Q: What is the target here, and which part of it does the binder face?

A: It is a LuxR C-terminal-related transcriptional regulator from the bacterium Methylicorpusculum, possibly only one domain of it. LuxR-type regulators are bacterial proteins that typically control genes by binding DNA. The site combines strand residues (N7, L9, L11, E30, Q32, Y34, R35) with loop residues from L36 to F49. Greasy and aromatic side chains dominate, with acidic E30, D39 and D45 among them.

Q: The binder is a nanobody, numbered sequentially along the chain shown. These are the two sequences.
Target: MSSSCLNLLLLSYGHDPFEGYDGLQRHDFEIQRYRLTPDFTCGADFSAFNLVGLDGLMPSESILELLQTQQKTETSKFIIFNLQENIQNAVNYLQAGARGILTGKHEQQEVADIFQAVHQGAIYIDNDVAQKLAMRHIKKILEPFDTLSSREFDVFCLIAEDFPITYIANQLTISLKTVFNCQTAIRRKLNVQHNEQFKLIAKNNGLI
Starting binder: EVQLVESGGGLVQAGGSLRLSCVASGIDVEDTIMAWYRQPPGNERDWVATIIGDKTSYADSVKGRFTVSRDNAKNTLYLQMNSLEPEDTATYYCWDELKSIWGQGTLVTVSS

Predicted complex (target, then binder):
């Protein structure tokens, strides 16, 4: 028997990196493609699709809402493509149930293999994101960051990347008070007086 | 301007059938995600059926009785409603998911 045919839904917000990929449209996948508009709100039931591709150029809150809404059926696997350069978003999407994270262009057969693997239960993460995630976790267990809790380290990285406090609280699903307490603990543990020093420490240690 | 116009509603006895139509203008129904919703008297709108490409899905309360379909040449979405029950009494709305546009609705009344 030839490979099973899978129902694939692709929702693009910007450029569709899979345009023209014949292998996705022939015997491997039945594909429906739609271009989202800025007014898009989604209440649709995607359970008829084995795989759903969501454009990472969408606002992260919209992606998270879609993932959470669709998780209750557990019939569809979700893949984020065109991921913006913010590895905390990759973590958040994976935690919310995404099983594929793509940032770049891939050859047609590679895309087909990725989507098939995700359908079969694999988690796929593009190498550049996977390397950043791995390096971030390695640095967390090394001096000077080994004294930080996991939460404190996440807050440190976001402050070092110049994100506002309200954004940090929202991204980590914690209170502003908790962000403030983390900042105080980070300053004490890293022996610095001001948050402005976090960026220099992160650069000196290869985090940014 | 995008417009969705429903028709085909009316009074029908329990066990009967109706076919609703939704004619679109300003968009092609094949290029968007179309759905039917219904609003029973005094209640909120409930999802009924969705068509995405050639795939359909249905609320549990209507599975096996209702069929959504599309005629691209007529730019029309259909809802075939069979084995109607008084609980199916509602105003039925056509919905364009990607444009977030509702039709004006068509009333279906199912008498016992």
């Amino acid at each position: 028997m030839s490979s099973s045919c899978l129902n694939l839904l692709l929702l693009s917000y910007g450029h569709d990196p899979f345009e023209g990929y014949d292998g996705l449209q022939r015997h491997d996948f039945e594909i429906q493609r739609y271009r989202l508009t800025p007014d898009f709100t989604c209440g649709a039931d995607f359970s008829a699709f084995n795989l759903v591709g969501l454009d990472g150029l969408m606002p992260s809150e919209s992606i998270l809402e879609l993932l959470q809404t669709q998780q209750k059926t557990e019939t569809s696997k979700f893949i984020i493509f065109n991921l913006q350069e913010n590895i905390q978003n990759a973590v958040n999407y994976l935690q919310a149930g995404a099983r594929g994270i793509l940032t770049g262009k891939h050859e047609q057969q590679e895309v087909a293999d990725i989507f098939q693997a995700v359908h079969q239960g694999a988690i796929y993460i593009d190498n550049d994101v996977a390397q950043k995630l791995a390096m971030r976790h390695i640095k967390k267990i090394l001096e000077p960051f080994d004294t930080l809790s996991s939460r404190e380290f996440d807050v440190f990285c976001l402050i070092a990347e110049d994100f506002p406090i309200t954004y940090i609280a929202n991204q980590l699903t914690i209170s502003l008070k908790t962000v403030f307490n983390c900042q105080t603990a980070i300053r004490r543990k890293l022996n610095v007086q001001h948050n402005e020093q976090f960026k220099l420490i992160a650069k000196n240690n290869g985090l940014i | 301007e995008v417009q969705l116009v429903e028709s085909g509603g009316g009074l029908v006895q329990a066990g009967g059938s109706l076919r609703l139509s939704c004619v679109a203008s300003g968009i092609d129904v094949e290029d968007t995600i179309m759905a039917w919703y219904r609003q029973p008297p005094g209640n909120e709108r409930d999802w009924v059926a969705t068509i995405i490409g050639d795939k359909t899905s249905y609320a549990d309360s209507v599975k096996g009785r209702f069929t959504v379909s599309r005629d691209n040449a007529k730019n029309t979405l259909y809802l075939q409603m069979n084995s109607l029950e008084p609980e199916d009494t509602a105003t039925y709305y056509c919905w364009d998911e990607l444009k977030s546009i509702w039709g004006q609705g068509t009333l279906v009344t199912v008498s016992s």
How does this binder sit, and how far can the answers be trusted?

A: Binder I33, I52 and L98 lie against target Y34, with I52 also reaching F46 and F49. Binder K55 forms a salt bridge with target E30, and W47 covers target D45. The structures and the effects on binding are all a prediction model's reasonable guesses; none has been measured.

Q: Trial 1 makes one change in CDR3, K to H at position 99. What happens?

A: K99 only grazes target T37. Predicted binding is essentially unchanged, so the parent sequence stays as it is. H99 grazes T37 in the same way, which probably explains why the swap matters so little.

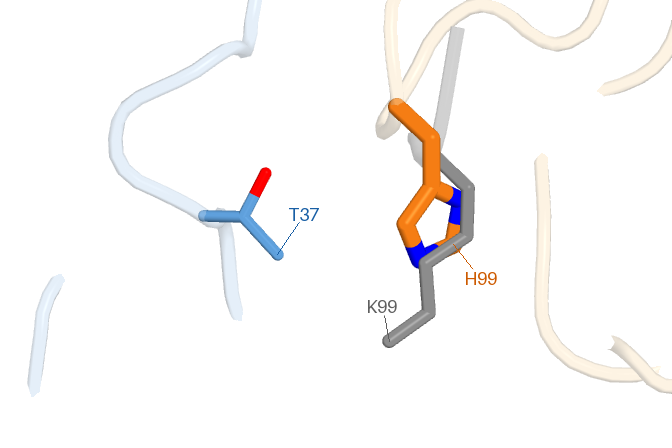
Close-up of K99H beside target T37, with the old side chain in gray, the new one in orange and the target in blue. The close-ups each come from a single predicted structure, whose polar contacts are dashed; a bond that most other predictions lack is treated as absent in the text.

Q: Trial 2 moves to CDR2, with I to V at position 52. What does that do?

A: I52 fills a greasy patch made by target Y34, F46 and F49. The change is expected to reduce affinity, and the parent sequence is kept. The model gives no trustworthy placement for V52, but a smaller side chain probably fills the patch less well.

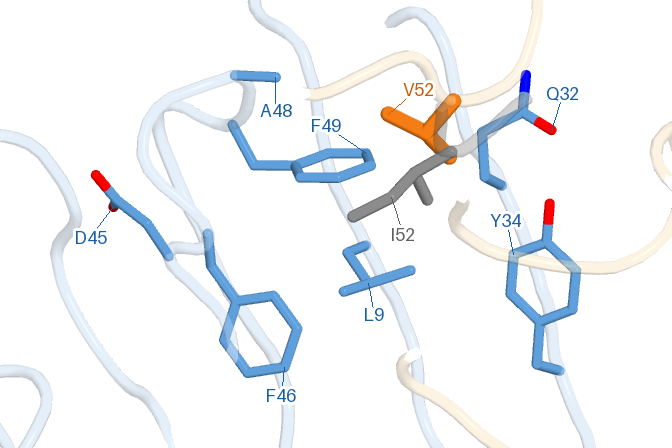
Close-up of I52V among target residues including L9, Y34, F46 and F49.

Q: Trial 3 pairs S to K at position 57 in CDR2 with E to W at position 97 in CDR3. How does the pair fare?

A: S57 lightly touches target D45, and E97 rests against target C42. Together the changes are predicted to be deleterious, so neither is carried forward. The variant's pose is unreliable, and the trial cannot say which change is at fault. The bulk of W97 may be hard to accommodate.

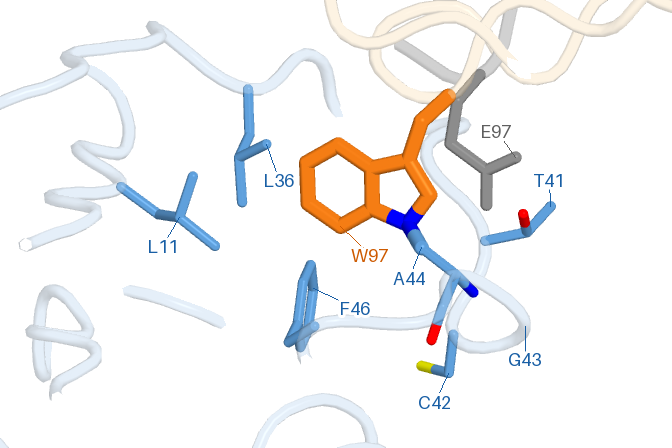
Close-up of E97W near target C42, G43, A44 and F46.

Q: Trial 4 tries G to Q at position 53, also in CDR2. What is at stake?

A: G53 has no side chain to offer; its backbone hydrogen-bonds to target Y34. Predicted affinity falls, and the parent sequence stands. No dependable contacts can be read for Q53, though the added side chain may crowd this close backbone contact.

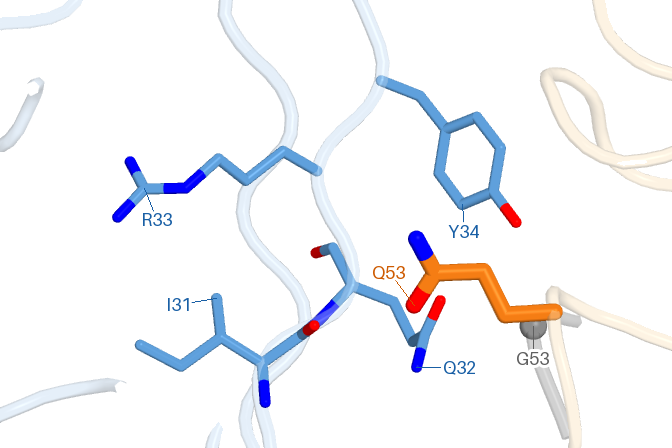
Close-up of G53Q, laid onto the earlier design's pose, near target Q32 and Y34.

Q: Trial 5 combines I to V at position 33 in CDR1 with D to G at position 54 in CDR2. What follows?

A: I33 lies against target Y34, while D54 sits near target E30, which carries the same negative charge. The pair is predicted to destabilize the complex and is dropped. Removing that like charge does not rescue it; the shorter V33 may cover Y34 less well, but the model offers no reliable pose to check.

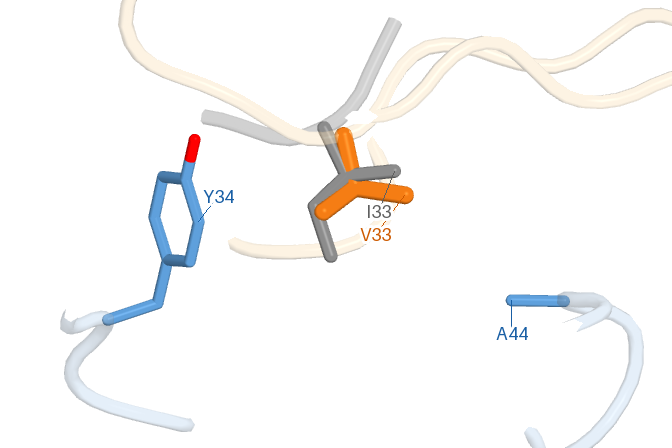
Close-up of I33V near target Y34 and A44.

Q: Trial 6 returns to position 52, this time I to T. Does it hold?

A: I52 still covers target Y34, F46 and F49 in the parent sequence. Predicted binding is reduced, and I52 remains. T52 has no confidently modelled contacts; a smaller, more polar side chain is probably a poor match for this greasy patch.

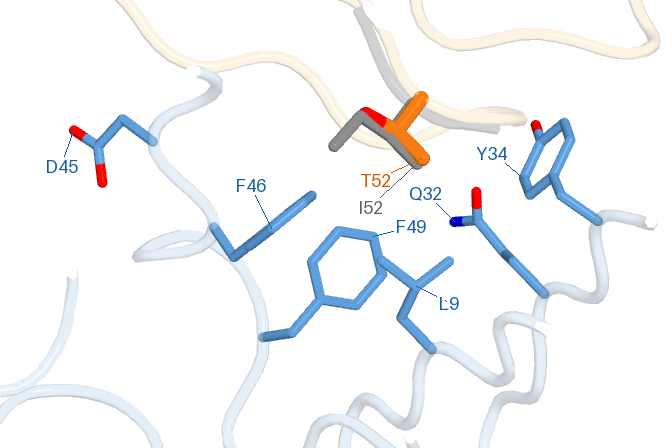
Close-up of I52T among target residues including L9, Y34, F46 and F49.

Q: Trial 7 pairs S to T at position 57 with L to I at position 98 in CDR3. What changes?

A: S57 barely reaches target D45; L98 covers target Y34 and F40, and its backbone hydrogen-bonds to T37. The pair is expected to enhance affinity and becomes the new parent sequence. T57 now rests on D45 and A48. I98 covers Y34 and L36, keeps the T37 bond and adds a backbone-to-backbone bond with F40. Binder E97 also gains contact with F40. The extra contacts plausibly help, but credit cannot be divided between the two changes.

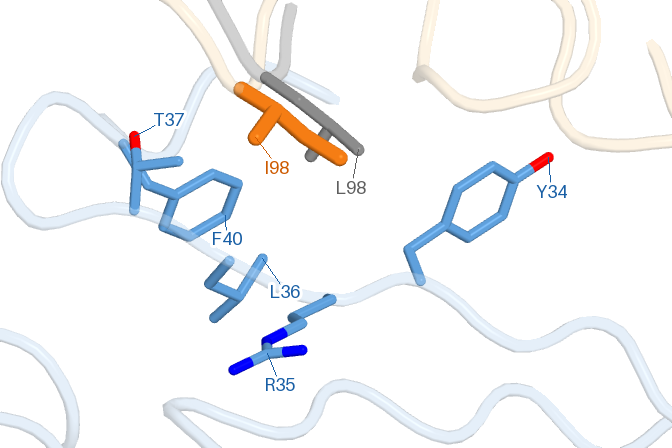
Close-up of L98I near target Y34, L36, T37 and F40.

Q: Trial 8 puts a charge into CDR1, T to K at position 32. What is the effect?

A: T32 makes only light contact with target Y34. Even so, predicted affinity falls sharply, and the change is not kept. The model cannot place K32 with confidence. A long, charged side chain may be hard to fit beside this aromatic residue, though T32's slight contact does not by itself explain so large a loss.

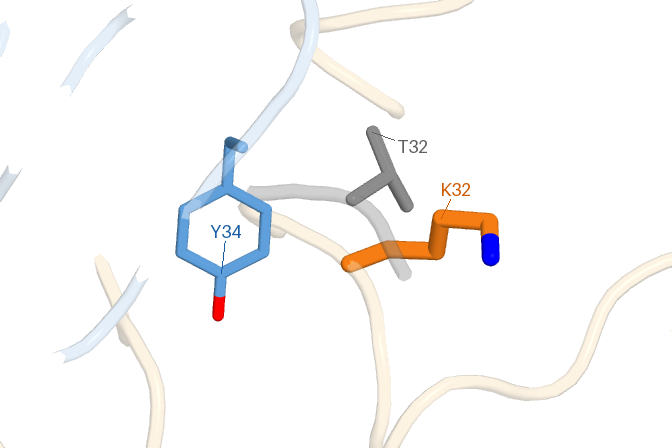
Close-up of T32K beside target Y34.

Q: Trial 9 is a third change at position 52, I to R. What does the model say?

A: In the current parent sequence, I52 touches target L9 as well as Y34, F46 and F49. The change is predicted to be strongly deleterious, so I52 stays. No pose for R52 is dependable, but burying a positive charge among greasy residues is likely to be costly.

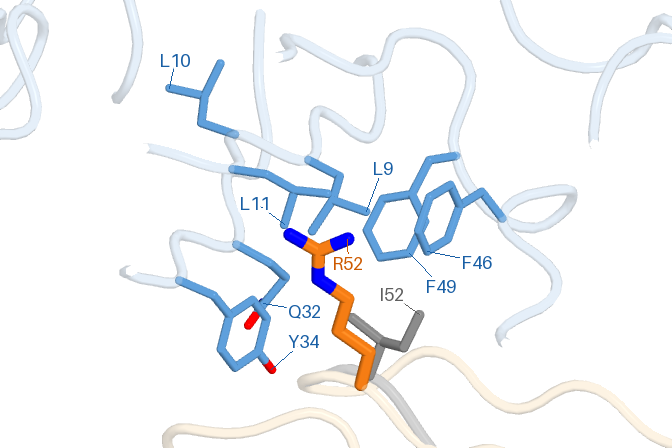
Close-up of I52R, laid onto the earlier design's pose, near target L9, Y34, F46 and F49.

Q: Trial 10 joins D to Q at position 54 with I to T at position 98. How do they do?

A: D54 is still near the like-charged target E30. I98 covers target Y34 and L36, with backbone bonds to T37 and F40. Together the changes are expected to reduce affinity greatly, and both are discarded. The new contacts are not resolved. T98 offers less greasy surface, a possible cause, but Q54 is not cleared.

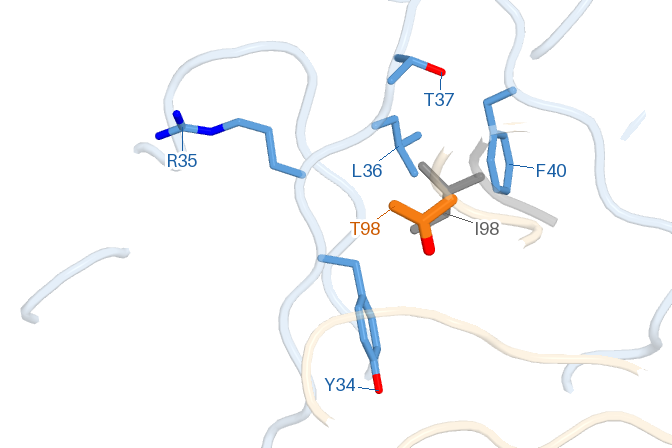
Close-up of I98T near target Y34, L36, T37 and F40.

Q: Trial 11 makes D to L at position 31 in CDR1 and E to F at position 97. What is lost or gained?

A: D31 brushes target Y34. E97 touches target F40, G43 and A44, and its side chain hydrogen-bonds to the backbone of G43 and A44. The pair is predicted to destabilize the complex severely, leaving the parent sequence in place. F97 cannot make E97's side-chain hydrogen bonds, which may contribute, but the variant has no reliable pose and D31L may matter too.

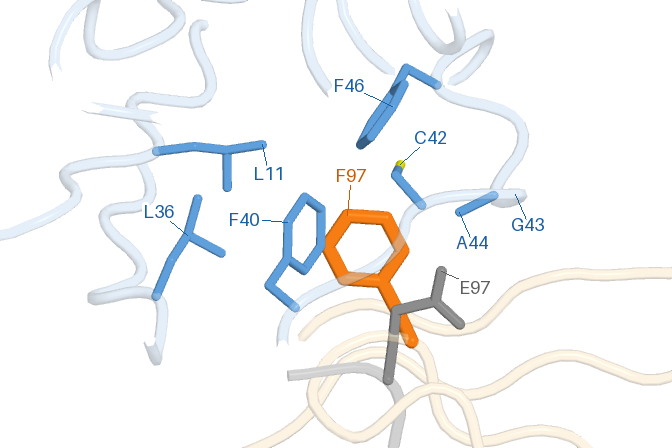
Close-up of E97F near target F40, C42, G43 and A44.

Q: Trial 12 tests E to Q at position 97 together with I to L at position 98. Are these gentler swaps tolerated?

A: E97 bonds to the backbone of target G43 and A44, and I98 sits on Y34 and L36. Predicted binding is greatly reduced, and neither change is adopted. Both replacements resemble the originals, and the model gives no confident contacts, so the size of the drop remains unexplained.

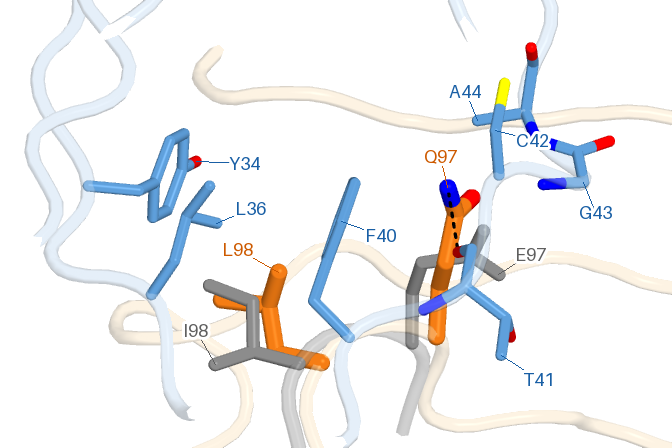
Close-up of E97Q and I98L near target Y34, L36, F40, G43 and A44.

Q: Trial 13 repeats K to H at position 99, now in the updated parent sequence. Is the answer the same?

A: Here K99 rests against target T37 rather than just grazing it. This time the change is predicted to be beneficial, and H99 joins the parent sequence. H99 lightly touches T37 and D39, while binder E97 gains a backbone-to-backbone bond with T41. That added bond may explain the gain; the effect evidently depends on the surrounding sequence.

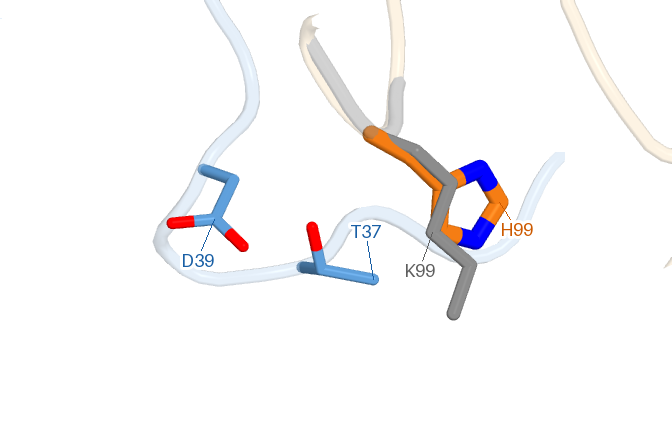
Close-up of K99H near target T37 and D39.

Q: Trial 14 changes I to K at position 98. Can a charge work there?

A: I98 covers target Y34, L36 and T37, and its backbone bonds to T37 and F40. The change is predicted to be highly deleterious, so I98 is retained. K98 has no trustworthy placement, but a positive charge probably suits this largely greasy contact badly.

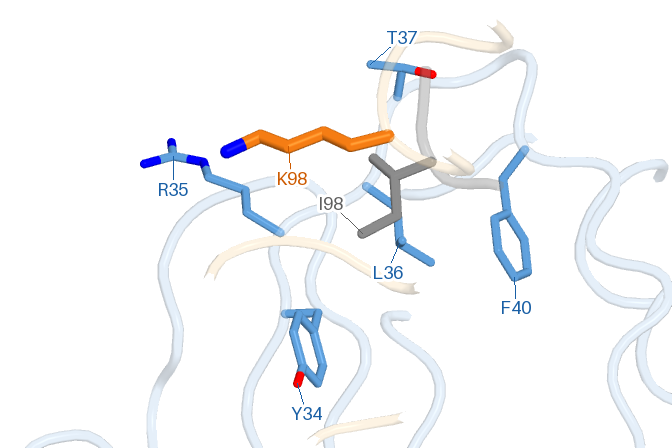
Close-up of I98K near target Y34, L36, T37 and F40.

Q: Trial 15 makes E to A at position 97 and S to N at position 100, both in CDR3. What happens to their contacts?

A: E97 touches target F40, G43 and A44, with side-chain bonds to the backbone of the last two and a backbone bond to T41. S100 rests on D39 and hydrogen-bonds to its backbone. The pair is predicted to stabilize the complex and enters the parent sequence. A97 keeps only the T41 bond, while N100 rests on D39 and T41. Binder Y37 and T50 gain side-chain bonds to the backbone of G43 and D45 respectively. These may repay what E97 gives up, but the two changes are not separated.

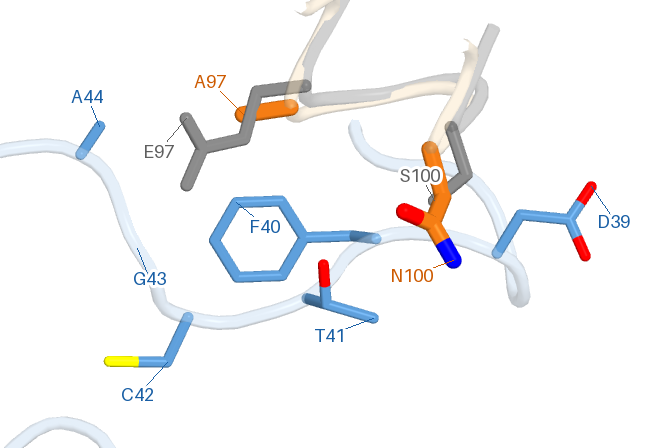
Close-up of E97A and S100N near target D39, T41, G43 and A44.

Q: Trial 16 combines T to M at position 32 with G to V at position 53. What is the result?

A: T32 lightly touches target Y34, and the backbone of G53 hydrogen-bonds to that same residue. Predicted affinity falls steeply, and both changes are rejected. No contacts can be assigned reliably. Extra bulk at either position may disturb the fit around Y34.

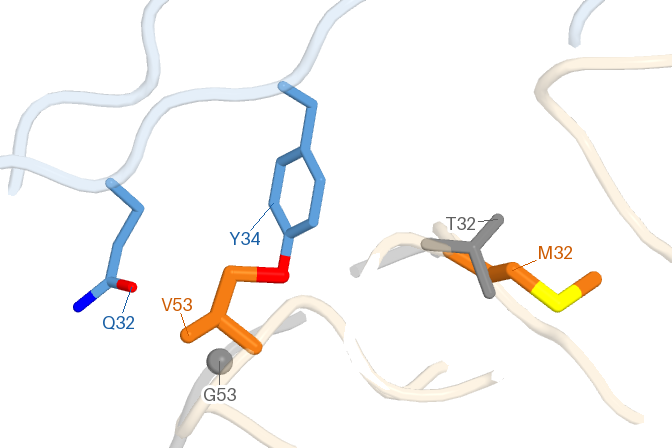
Close-up of G53V and T32M near target Q32 and Y34.

Q: Trial 17 pairs E to S at position 30 in CDR1 with H to Y at position 99. Do they matter?

A: The binder's E30 grazes target Y34, and H99 grazes T37 and D39. The pair is predicted to be about neutral, so the parent sequence is unchanged. S30 still grazes Y34, and Y99 now rests on T37. Small gains by A97 on F40 and I98 on T37 accompany the loss of N100's contact with D39, which may roughly balance out.

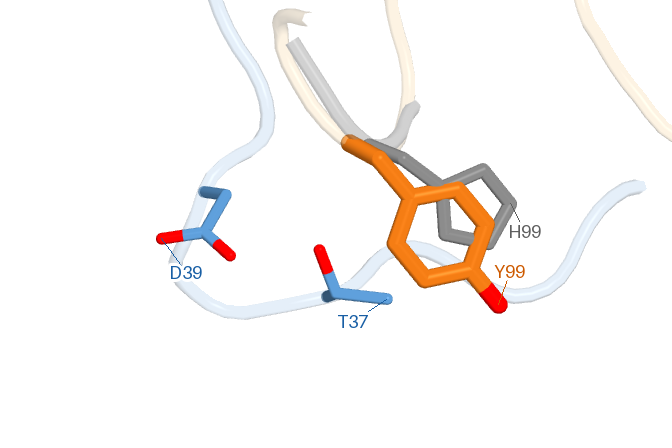
Close-up of H99Y near target T37 and D39.

Q: Trial 18 makes D to R at position 54 and I to V at position 98. How does this pair come out?

A: D54 now only grazes target Q32, while I98 covers Y34 and L36. The pair is expected to reduce affinity greatly and is not kept. R54 finds no steady partner. V98 keeps L36 and both backbone bonds but loses Y34, and binder T50 loses its packing on D45. Less greasy cover on Y34 may contribute, though the surviving contacts leave much of the drop unexplained.

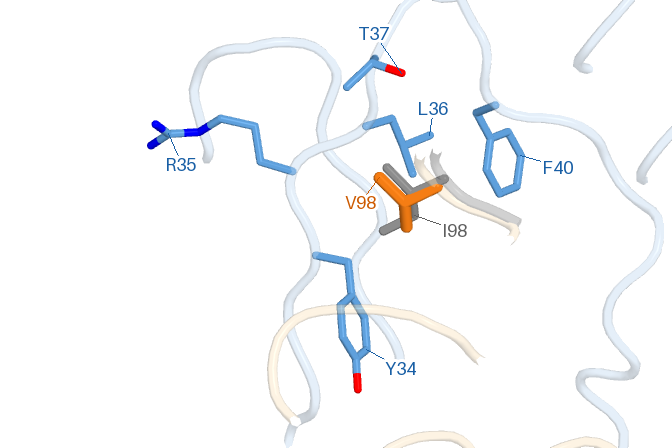
Close-up of I98V near target Y34, L36, T37 and F40.

Q: Which sequence is best overall?

A: It is the parent sequence set in trial 15, carrying S57T, L98I, K99H, E97A and S100N. Its predicted binding is far better than that of the starting binder, and its interface is modelled with confidence.
Final binder: EVQLVESGGGLVQAGGSLRLSCVASGIDVEDTIMAWYRQPPGNERDWVATIIGDKTTYADSVKGRFTVSRDNAKNTLYLQMNSLEPEDTATYYCWDAIHNIWGQGTLVTVSS

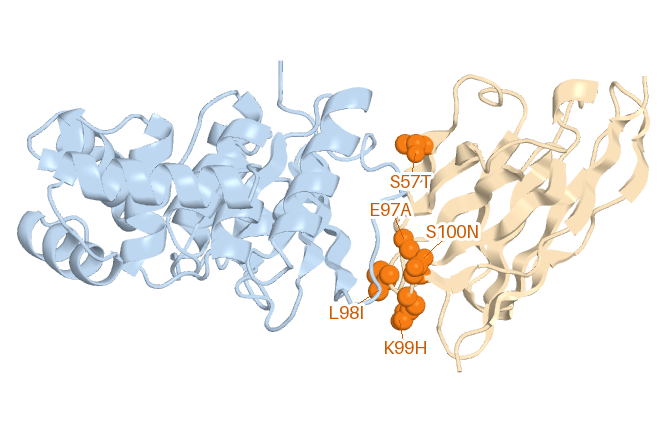
The whole final complex, with the target in pale blue, the binder in pale orange and the side chains that differ from the start as orange spheres.

Q: What, then, does this target want from a binder?

A: The predictions favor greasy, well-fitted side chains around target Y34. Position 52 gives the clearest lesson: isoleucine is preferred to valine, threonine and, most strongly, arginine, each tested alone. Position 98 also favors isoleucine. Lysine alone is very costly there, while threonine, leucine and valine fail only in pairs, so their own effects are less certain. I33 probably belongs to the same greasy contact, but its one replacement was also paired.

Near Y34, small residues look safest: G53, whose backbone bonds to the target, and T32, where lysine is badly tolerated. At position 97, alanine appears in a favorable pair, while tryptophan, phenylalanine and glutamine appear in unfavorable ones. T57 and N100 also arrive in favorable pairs, so their separate value is open. Position 99 is more forgiving, with histidine's benefit depending on context.

Position 54 remains unsettled, because every replacement came with another change. K55, which pairs with target E30, and W47, T50 and W95, which pack around the loop from T41 to D45, were never varied; keeping them is sensible but untested. Above all, the predictions advise against putting a positive charge into the greasy contacts at 52 and 98, or adding bulk at 53.